# Antibody substitutions against a hemerythrin-like domain-containing protein

The target, a hemerythrin-like domain-containing protein from a Deltaproteobacteria bacterium: MTSFDALESAHRDIVPRLQMLCDAVRDAGEKDQLVFFDEIRVRIEKAHSVDELLEPFMALSTSAFRGFAMNWESIAILDEVLETSSHISEILARGEETVH

The starting antibody Fv (H: and L: mark its heavy and light chains, each numbered sequentially; target residues have no prefix): VH: EVQLVESGGGLVQPGGSLRLSCAASGFTFSNSRIHWVRQAPGKGLEWVAYILTKYGLTSYADSVKGRFTISADTSKNTAYLQMNSLRAEDTAVYYCARPDYDDDGNIRGVYWGQGTLVTVSS VL: DIQMTQSPSSLSASVGDRVTITCRASQSIDNRLAWYQQKPGKAPKLLIYSASTLQSGVPSRFSGSRSGTDFTLTISSLQPEDFATYYCQQQRLTRWTFGQGTKVEIK

Predicted structure:
């Protein structure tokens, strides 16, 4: 049985989707959205431990309260990002990452 | 006029493969959301997958994840559904569908193709 | 994923009757709910989007409403051409989900 690696999953699955989101919001000319999501992308990309994922995952989970007016492309990409980060967060909350 | 035309359905044995096509016209295919939705005989509608053609982002229903692959060729205005490891429960009419959006990002319409039948039987 | 619970699974009614079909979402979907009509051998036809907005070309006897996570399709005076199966669909998430359908039969 292979243990779950939350850091690798975040780098492999979330960072590319956040890059797609950043590209979509940049194409839309949404500077505030771009700054917000790109900062999260960078924090996750540069994380070296699970503890460093906590703040960027919190920022993602609360992004709906920022009042962003997002177009349909950006919403679809964000939905995939949130679904992926929620899955990782659920595994971390259950402590399954450390079990063999 | 927006048109979606599915093709590639047919009879295939369990474990086999089939590729469906959705030929599109009348809209900007290179920046579109294309869905596949299926309906087993006498049953309801089941979402299968979507693709955002501009970004190449895909998503799949759990029932098909790992077996089906949605893709798009913007030079041919065509979306594809590659179906591998087919099972009897994959027997259905397969529709492609394209939502239309208002200025607020709400779906105000959905264009459907006519459907193509896939039968998985020994 | 968001589950859509649709009821009834079937009903019979006479021409002129008022018909009501309901869907409940397993979580908030705002007003992001569509209703479809499907006749045998045909693709689904969109009737209502955004819970209550009538699609162009759809007769005014069709209407939709929302109360929280409960959604209703109403046909105010059933016509013979309304024999069909009806589906709700949540559109809040890009991973669409449908109700199981309601078959409406004309007596």
């Amino acid at each position: 049985m292979t243990s779950f690696d939350a850091l690798e999953s975040a780098h492999r699955d979330i960072v590319p989707r956040l890059q797609m989101l950043c590209d979509a919001v940049r194409d839309a000319g949404e500077k505030d959205q771009l700054v917000f999501f790109d900062e999260i992308r960078v924090r996750i990309e540069k994380a070296h431990s699970v503890d460093e994922l906590l703040e960027p995952f919190m920022a993602l989970s609360t992004s709906a309260f920022r009042g962003f007016a997002m177009n349909w492309e950006s919403i679809a990409i964000l939905d995939e990002v949130l679904e992926t980060s929620s899955h990782i967060s659920e595994i971390l909350a259950r402590g399954e990452e450390t079990v063999h | 006029e927006v048109q979606l035309v599915e093709s590639g359905g047919g009879l295939v044995q369990p474990g086999g493969s089939l590729r469906l096509s959705c030929a599109a016209s009348g809209f900007t295919f290179s920046n579109s959301r294309i869905h596949w939705v299926r309906q087993a005989p006498g049953k309801g509608l089941e979402w299968v997958a979507y693709i955002l053609t501009k970004y190449g982002l895909t998503s799949y229903a759990d029932s098909v994840k790992g077996r089906f692959t949605i893709s798009a060729d913007t030079s041919k205005n065509t979306a594809y559904l590659q179906m591998n490891s087919l099972r009897a429960e994959d027997t259905a009419v397969y529709y492609c569908a394209r939502p239309d959006y208002d200025d607020d990002g709400n779906i105000r319409g959905v264009y459907w193709g006519q459907g193509t039948l896939v039968t998985v039987s020994s | 994923d968001i589950q859509m619970t649709q009821s009834p699974s079937s009903l019979s009614a006479s021409v002129g009757d008022r018909v009501t079909i309901t869907c409940r979402a397993s979580q908030s979907i705002d007003n992001r709910l569509a209703w479809y009509q499907q006749k045998p051998g045909k693709a689904p036809k969109l009737l209502i989007y955004s819970a209550s907005t009538l699609q162009s070309g759809v007769p005014s006897r069709f209407s939709g409403s929302r109360s929280g996570t409960d959604f209703t399709l109403t046909i105010s005076s059933l016509q013979p051409e309304d024999f069909a199966t009806y589906y709700c669909q949540q559109q809040r998430l890009t991973r669409w989900t449908f109700g199981q359908g309601t078959k409406v039969e004309i007596k």

All structures and binding changes here were predicted by computer, and none was measured.

## Candidate 1: L:arginine 95 to tyrosine

With L:arginine 95 changed to tyrosine, predicted affinity fell below that of the starting design. This CDR-L3 arginine had only grazed Glu80 and Glu83, but its positive charge may have suited those acidic neighbors. The variant could not be placed reliably on the target, so its contacts remained unknown.

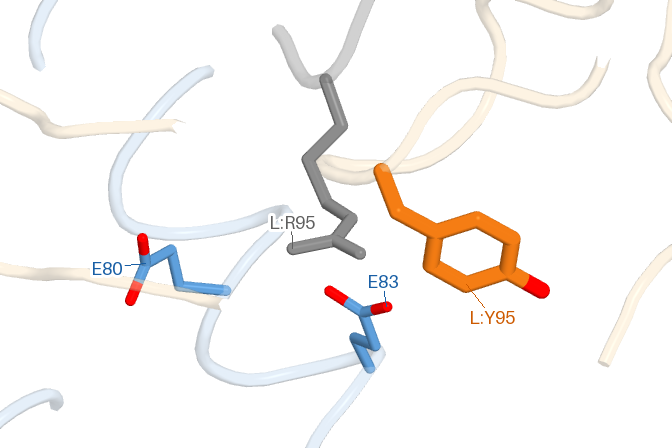
L:arginine 95 to tyrosine near Glu80 and Glu83, with the old side chain in gray, the new one in orange and target residues in blue. Dashes in these pictures mark polar contacts in a single prediction; only those that persist from model to model count as bonds in the text.

## Candidate 2: H:serine 32 to leucine and H:lysine 54 to alanine

The variant combining H:serine 32 to leucine with H:lysine 54 to alanine was predicted to bind less tightly than the start. H:Ser32 in CDR-H1 had brushed Trp72, while H:Lys54 in CDR-H2 had formed a salt bridge with Asp27. Alanine cannot supply that bridge, but with paired substitutions and no dependable pose, the cause stayed open.

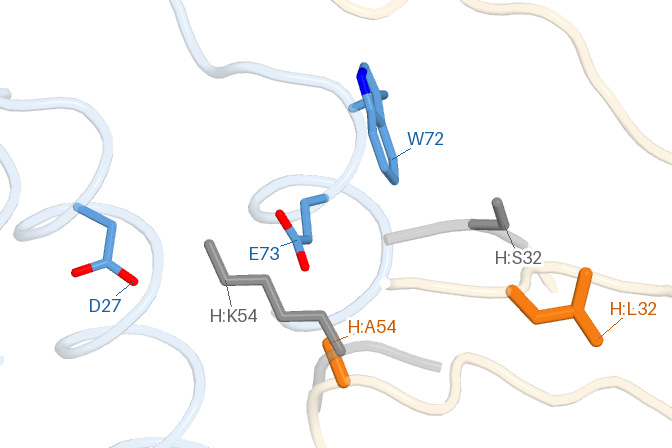
H:serine 32 to leucine and H:lysine 54 to alanine, with Asp27, Trp72 and Glu73.

## Candidate 3: H:asparagine 31 to threonine and L:leucine 93 to valine

When H:asparagine 31 to threonine and L:leucine 93 to valine were introduced, modelled binding declined. H:Asn31 in CDR-H1 had hydrogen-bonded to Glu73, and L:Leu93 in CDR-L3 had made slight contact with Asp79. Both replacements have less reach, so either might have fallen short, though the model gave no clear structure to check.

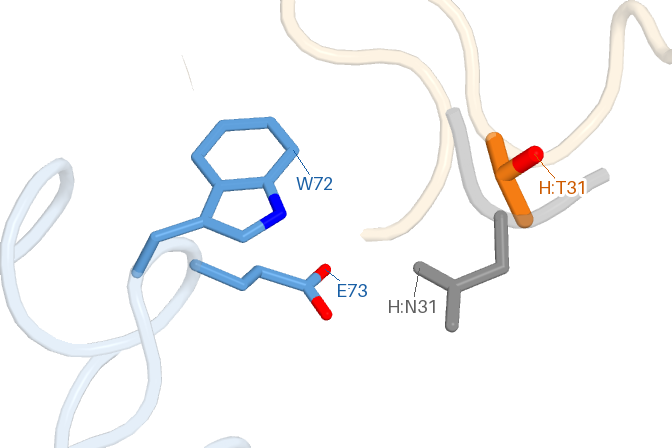
H:asparagine 31 to threonine, beside Trp72 and Glu73.

## Candidate 4: H:serine 59 to histidine

Changing H:serine 59 to histidine brought a predicted loss in affinity. The small hydroxyl of this CDR-H2 serine had hydrogen-bonded to Glu80. Histidine can donate a hydrogen bond too, but its ring may have been too bulky here. The resulting pose was uncertain.

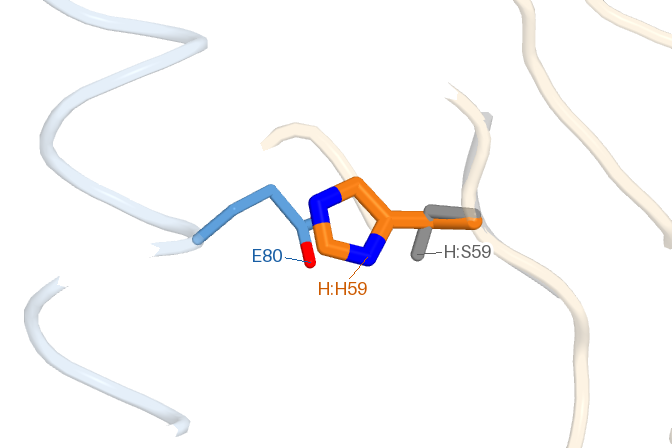
H:serine 59 to histidine near Glu80, with the variant overlaid on the earlier pose.

## Candidate 5: H:leucine 52 to tyrosine and H:tyrosine 101 to valine

Swapping H:leucine 52 to tyrosine and H:tyrosine 101 to valine left a weaker predicted binder. H:Leu52 in CDR-H2 had rested against Ala76, and H:Tyr101 in CDR-H3 against Trp72. The pair added bulk at one packing site and removed a ring from the other. Without a trustworthy pose, neither could be singled out.

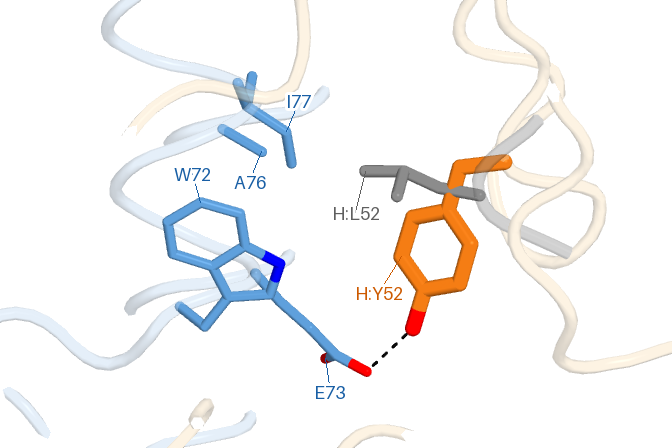
H:leucine 52 to tyrosine, with Trp72, Glu73, Ala76 and Ile77.

## Candidate 6: H:asparagine 31 to serine and H:tyrosine 101 to arginine

Together, H:asparagine 31 to serine and H:tyrosine 101 to arginine made computed binding weaker. Serine shortened the side chain that had bonded to Glu73, and arginine replaced the ring beside Trp72 with a flexible, charged chain. Either could have hurt, and no convincing complex emerged.

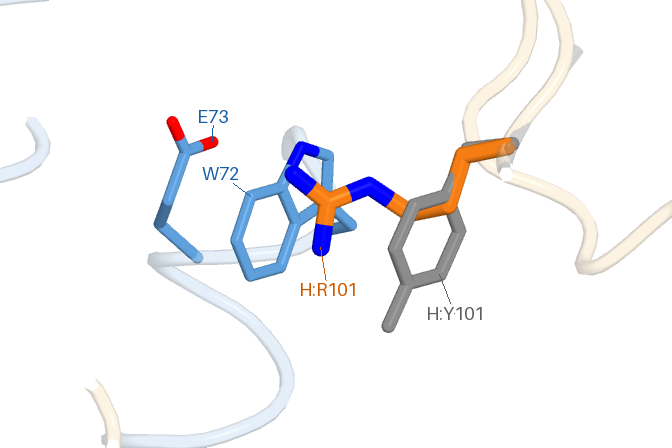
H:tyrosine 101 to arginine near Trp72 and Glu73, superimposed on the earlier pose.

## Candidate 7: L:threonine 94 to valine

With L:threonine 94 changed to valine, predicted affinity fell, leaving the start as the best design so far. This CDR-L3 threonine had packed against Ala76. Valine has nearly the same shape but a methyl in place of the hydroxyl, which suggested that polarity mattered here. The variant's pose was too uncertain to confirm this.

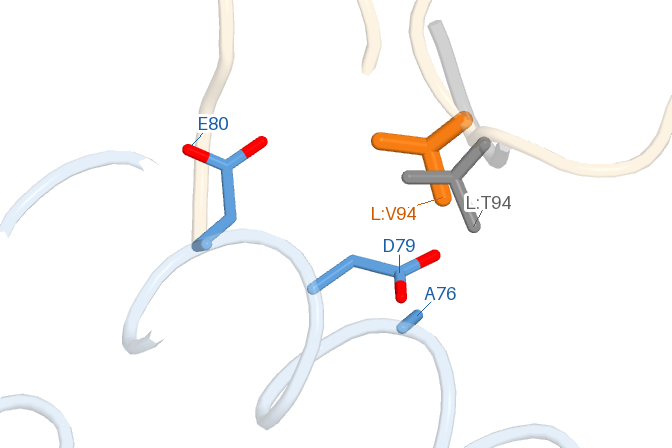
L:threonine 94 to valine, overlaid on the earlier pose with Ala76, Asp79 and Glu80.

## Candidate 8: H:tyrosine 101 to phenylalanine

Taken alone, H:tyrosine 101 to phenylalanine was predicted to bind far more tightly than the start, and it was kept. Phenylalanine packed against Trp72 as tyrosine had, and H:Tyr55 in CDR-H2 gained a hydrogen bond to Asp27. The site appeared to favor an aromatic ring without a hydroxyl, perhaps because burying an unpaired polar group is costly.

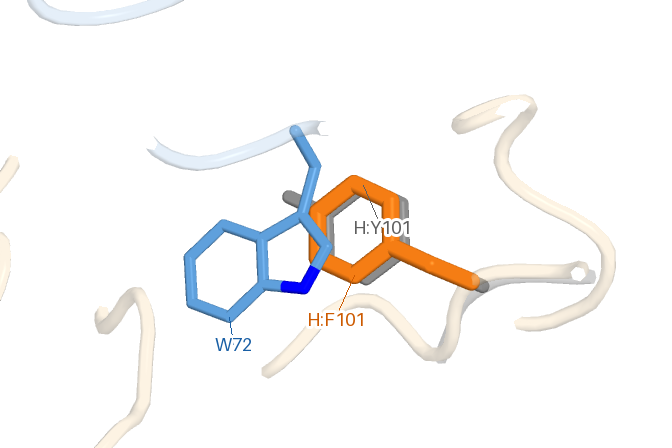
H:tyrosine 101 to phenylalanine, beside Trp72.

## Candidate 9: H:asparagine 31 to glutamate and H:serine 32 to arginine

When H:asparagine 31 to glutamate and H:serine 32 to arginine entered the best design so far, modelled binding declined sharply. Glutamate put a negative charge where asparagine had bonded to the acidic Glu73, and arginine added bulk where serine had skimmed Trp72. Repulsion and crowding were both plausible, but no reliable pose distinguished them.

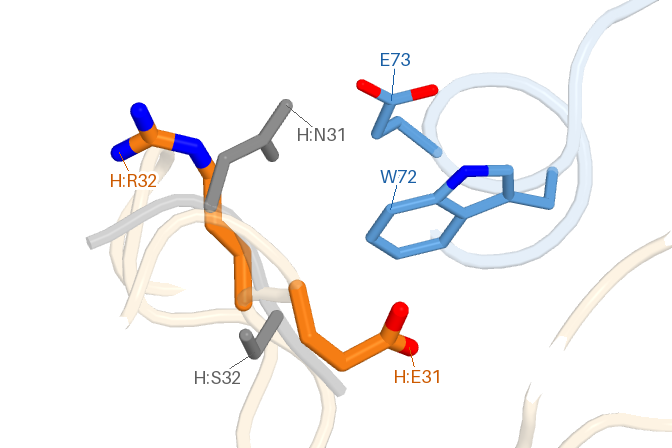
H:asparagine 31 to glutamate and H:serine 32 to arginine near Trp72 and Glu73, superimposed on the earlier pose.

## Candidate 10: L:threonine 94 to serine

Changing L:threonine 94 to serine brought a predicted gain in affinity, and it joined H:Phe101 in the best design so far. By this stage, threonine had been packing on Ala76 and hydrogen-bonding to Asp79, including through its backbone. Serine lost those bonds and only grazed Ala76, while neighboring L:Arg95 came to rest against Glu80.

These contacts did not readily explain the gain. Considered alongside valine, the result suggested that a small polar residue suited this position.

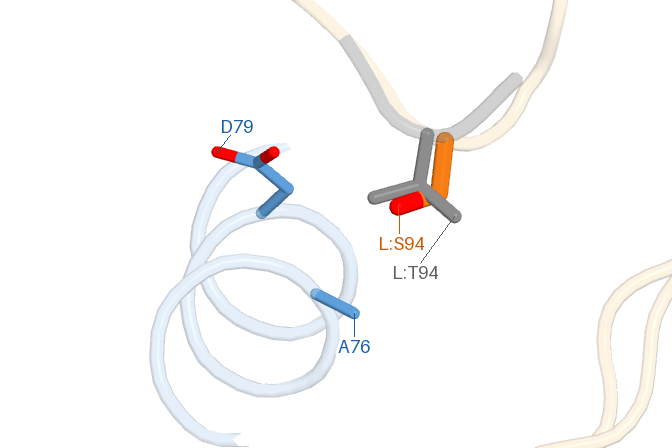
L:threonine 94 to serine, with Ala76 and Asp79.

## Candidate 11: H:serine 59 to aspartate

Swapping H:serine 59 to aspartate left a much weaker predicted binder than the best design so far. The hydrogen bond to Glu80 gave way to two negative charges pressed together, the likely cause. L:Arg95 also lost its packing on Glu80, and a new contact between H:Leu52 and Trp72 did not compensate.

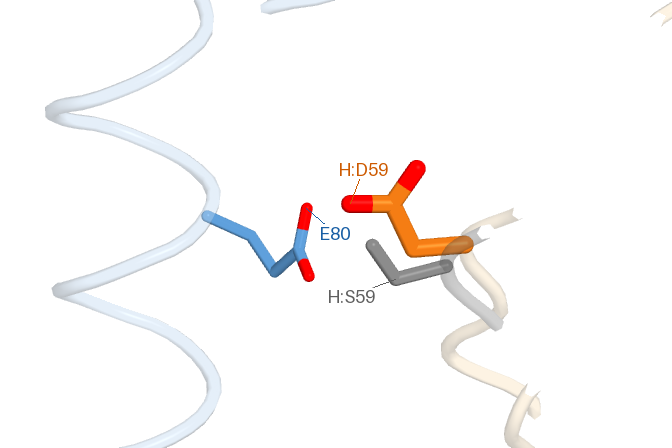
H:serine 59 to aspartate, next to Glu80.

## Candidate 12: H:leucine 52 to aspartate

Changing H:leucine 52 to aspartate made computed binding far weaker, so leucine stayed. It had been packing against Ala76 and Ile77, a nonpolar patch where a carboxylate would probably shed water without finding a partner. The model could not settle on a pose for the variant.

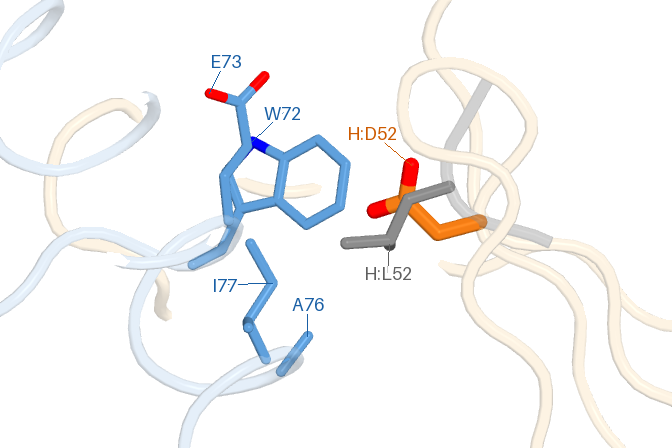
H:leucine 52 to aspartate, with Trp72, Glu73, Ala76 and Ile77.

## Candidate 13: H:leucine 52 to asparagine

With H:leucine 52 changed to asparagine, predicted affinity also fell steeply, again without a dependable pose. Asparagine resembles aspartate but is neutral, so charge alone could not account for both losses. Ala76 and Ile77 more likely needed leucine's hydrophobic surface.

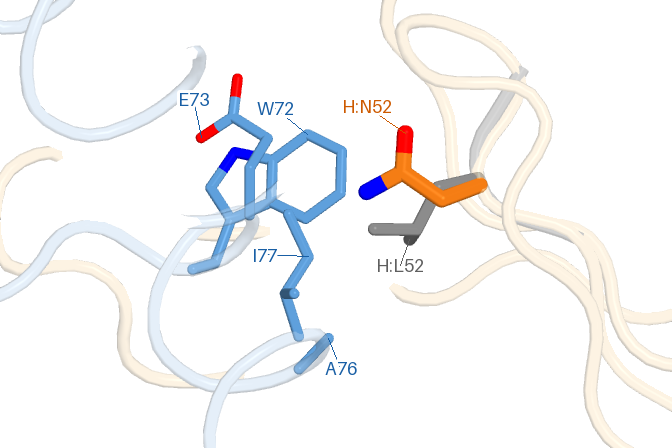
H:leucine 52 to asparagine, overlaid on the earlier pose with Trp72, Glu73, Ala76 and Ile77.

## Candidate 14: H:asparagine 31 to tyrosine

Taken alone, H:asparagine 31 to tyrosine was predicted to bind much less tightly than the best design so far. Tyrosine packed against Trp72 and Glu73 and hydrogen-bonded to Trp72, but asparagine's bond to Glu73 disappeared, as did the packing of L:Arg95 on Glu80. That specific polar bond may have been worth more than the added surface.

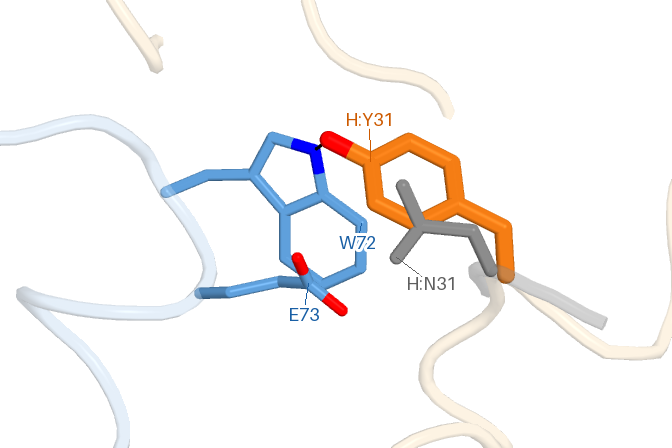
H:asparagine 31 to tyrosine, beside Trp72 and Glu73.

## Candidate 15: H:arginine 33 to leucine and H:arginine 108 to histidine

When H:arginine 33 to leucine and H:arginine 108 to histidine were introduced, modelled binding improved, and both were carried forward. In CDR-H1, leucine took over arginine's packing on Trp72. At H:108 in CDR-H3, neither residue touched the target consistently.

Nearby, H:Asn31 gained packing on Trp72 and Glu73, and H:Leu52 traded Ala76 for Trp72, while L:Arg95 eased away from Glu80. A less polar setting for Trp72 may have helped, but neither substitution was tested separately.

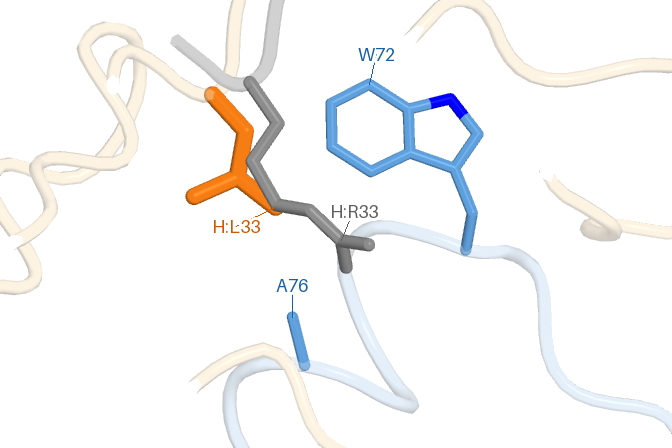
H:arginine 33 to leucine, with Trp72 and Ala76.

## Candidate 16: H:leucine 52 to lysine and L:arginine 95 to asparagine

Combining H:leucine 52 to lysine with L:arginine 95 to asparagine brought a large predicted loss in affinity against the best design so far. The antibody adopted a different pose. Where leucine had packed on Trp72, Glu73 and Ile77, lysine met Trp72 and Ile75 and formed a salt bridge with Asp79. L:Asn95 lay against Ala69 and hydrogen-bonded to the Met70 backbone, whereas arginine had brushed Glu80. The new contacts apparently could not replace the original fit, and either substitution might have driven the shift.

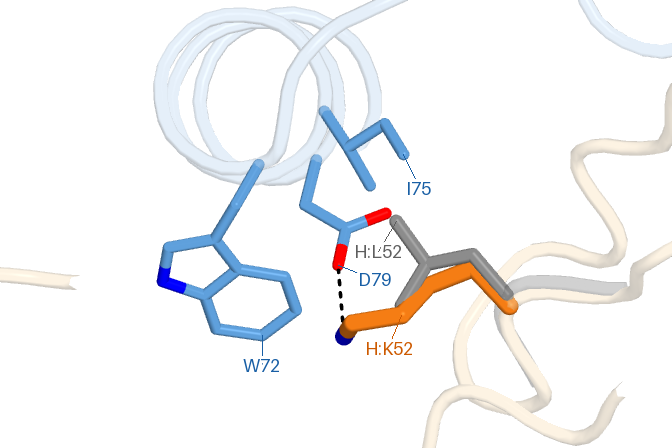
H:leucine 52 to lysine near Trp72, Ile75 and Asp79, with the old binder overlaid on the new pose.

## Candidate 17: H:tyrosine 50 to lysine and L:arginine 95 to serine

Swapping H:tyrosine 50 to lysine and L:arginine 95 to serine left a far weaker predicted binder, and neither was kept. In CDR-H2, tyrosine's hydrogen bond to Glu80 became a salt bridge. L:Ser95 hydrogen-bonded to Glu83 in place of arginine's light touch on Glu80, and H:Leu52 lost contact with Glu73. These mostly attractive changes did not explain the drop, although losing tyrosine's rigid ring or arginine's charge may have contributed.

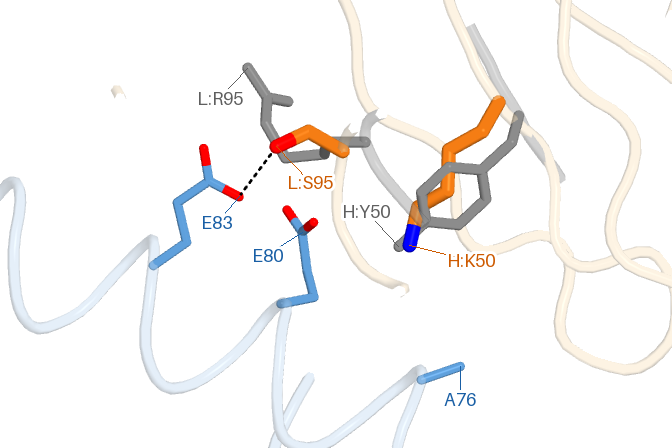
H:tyrosine 50 to lysine and L:arginine 95 to serine, with Ala76, Glu80 and Glu83.

## The final design

Candidate 15 was the best overall, with a confidently modelled interface and far stronger predicted binding than the start. It carried H:Leu33, H:Phe101, H:His108 and L:Ser94.

Its sequence: VH: EVQLVESGGGLVQPGGSLRLSCAASGFTFSNSLIHWVRQAPGKGLEWVAYILTKYGLTSYADSVKGRFTISADTSKNTAYLQMNSLRAEDTAVYYCARPDFDDDGNIHGVYWGQGTLVTVSS VL: DIQMTQSPSSLSASVGDRVTITCRASQSIDNRLAWYQQKPGKAPKLLIYSASTLQSGVPSRFSGSRSGTDFTLTISSLQPEDFATYYCQQQRLSRWTFGQGTKVEIK

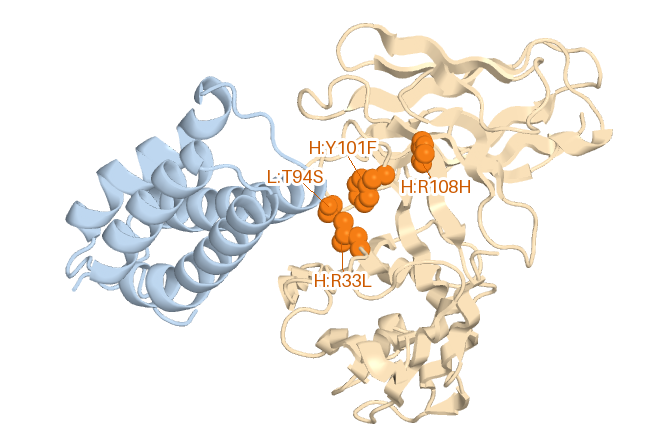
The final complex, with the target in pale blue, the binder in pale orange and the substituted side chains as orange spheres.

## What the predictions favored against this target

The predictions favored hydrophobic packing on a helical surface, supported by well-placed partners for its acidic residues. Trp72 was best served by an aromatic ring without a hydroxyl at H:101, with H:Leu33 and H:Leu52 alongside. H:Leu52 also covered Ile77, while H:Tyr55 and H:Leu57, both left untested, packed against Ile77 and Met20.

Among the polar contacts, H:Asn31 hydrogen-bonded to Glu73, H:Tyr50 and H:Ser59 to Glu80, and H:Tyr55 to Asp27. H:Lys54 and L:Arg92 formed salt bridges with Asp27 and Asp79, respectively. The light chain did best with a small polar residue at L:94 and arginine retained at L:95.

The predictions argued against polar or charged residues at H:52, an acid or a bulky ring at H:59, tyrosine at H:31 and valine at L:94. Extra hydrogen bonds or salt bridges did not ensure a predicted gain, whereas the substitutions that were kept left the existing nonpolar packing largely in place.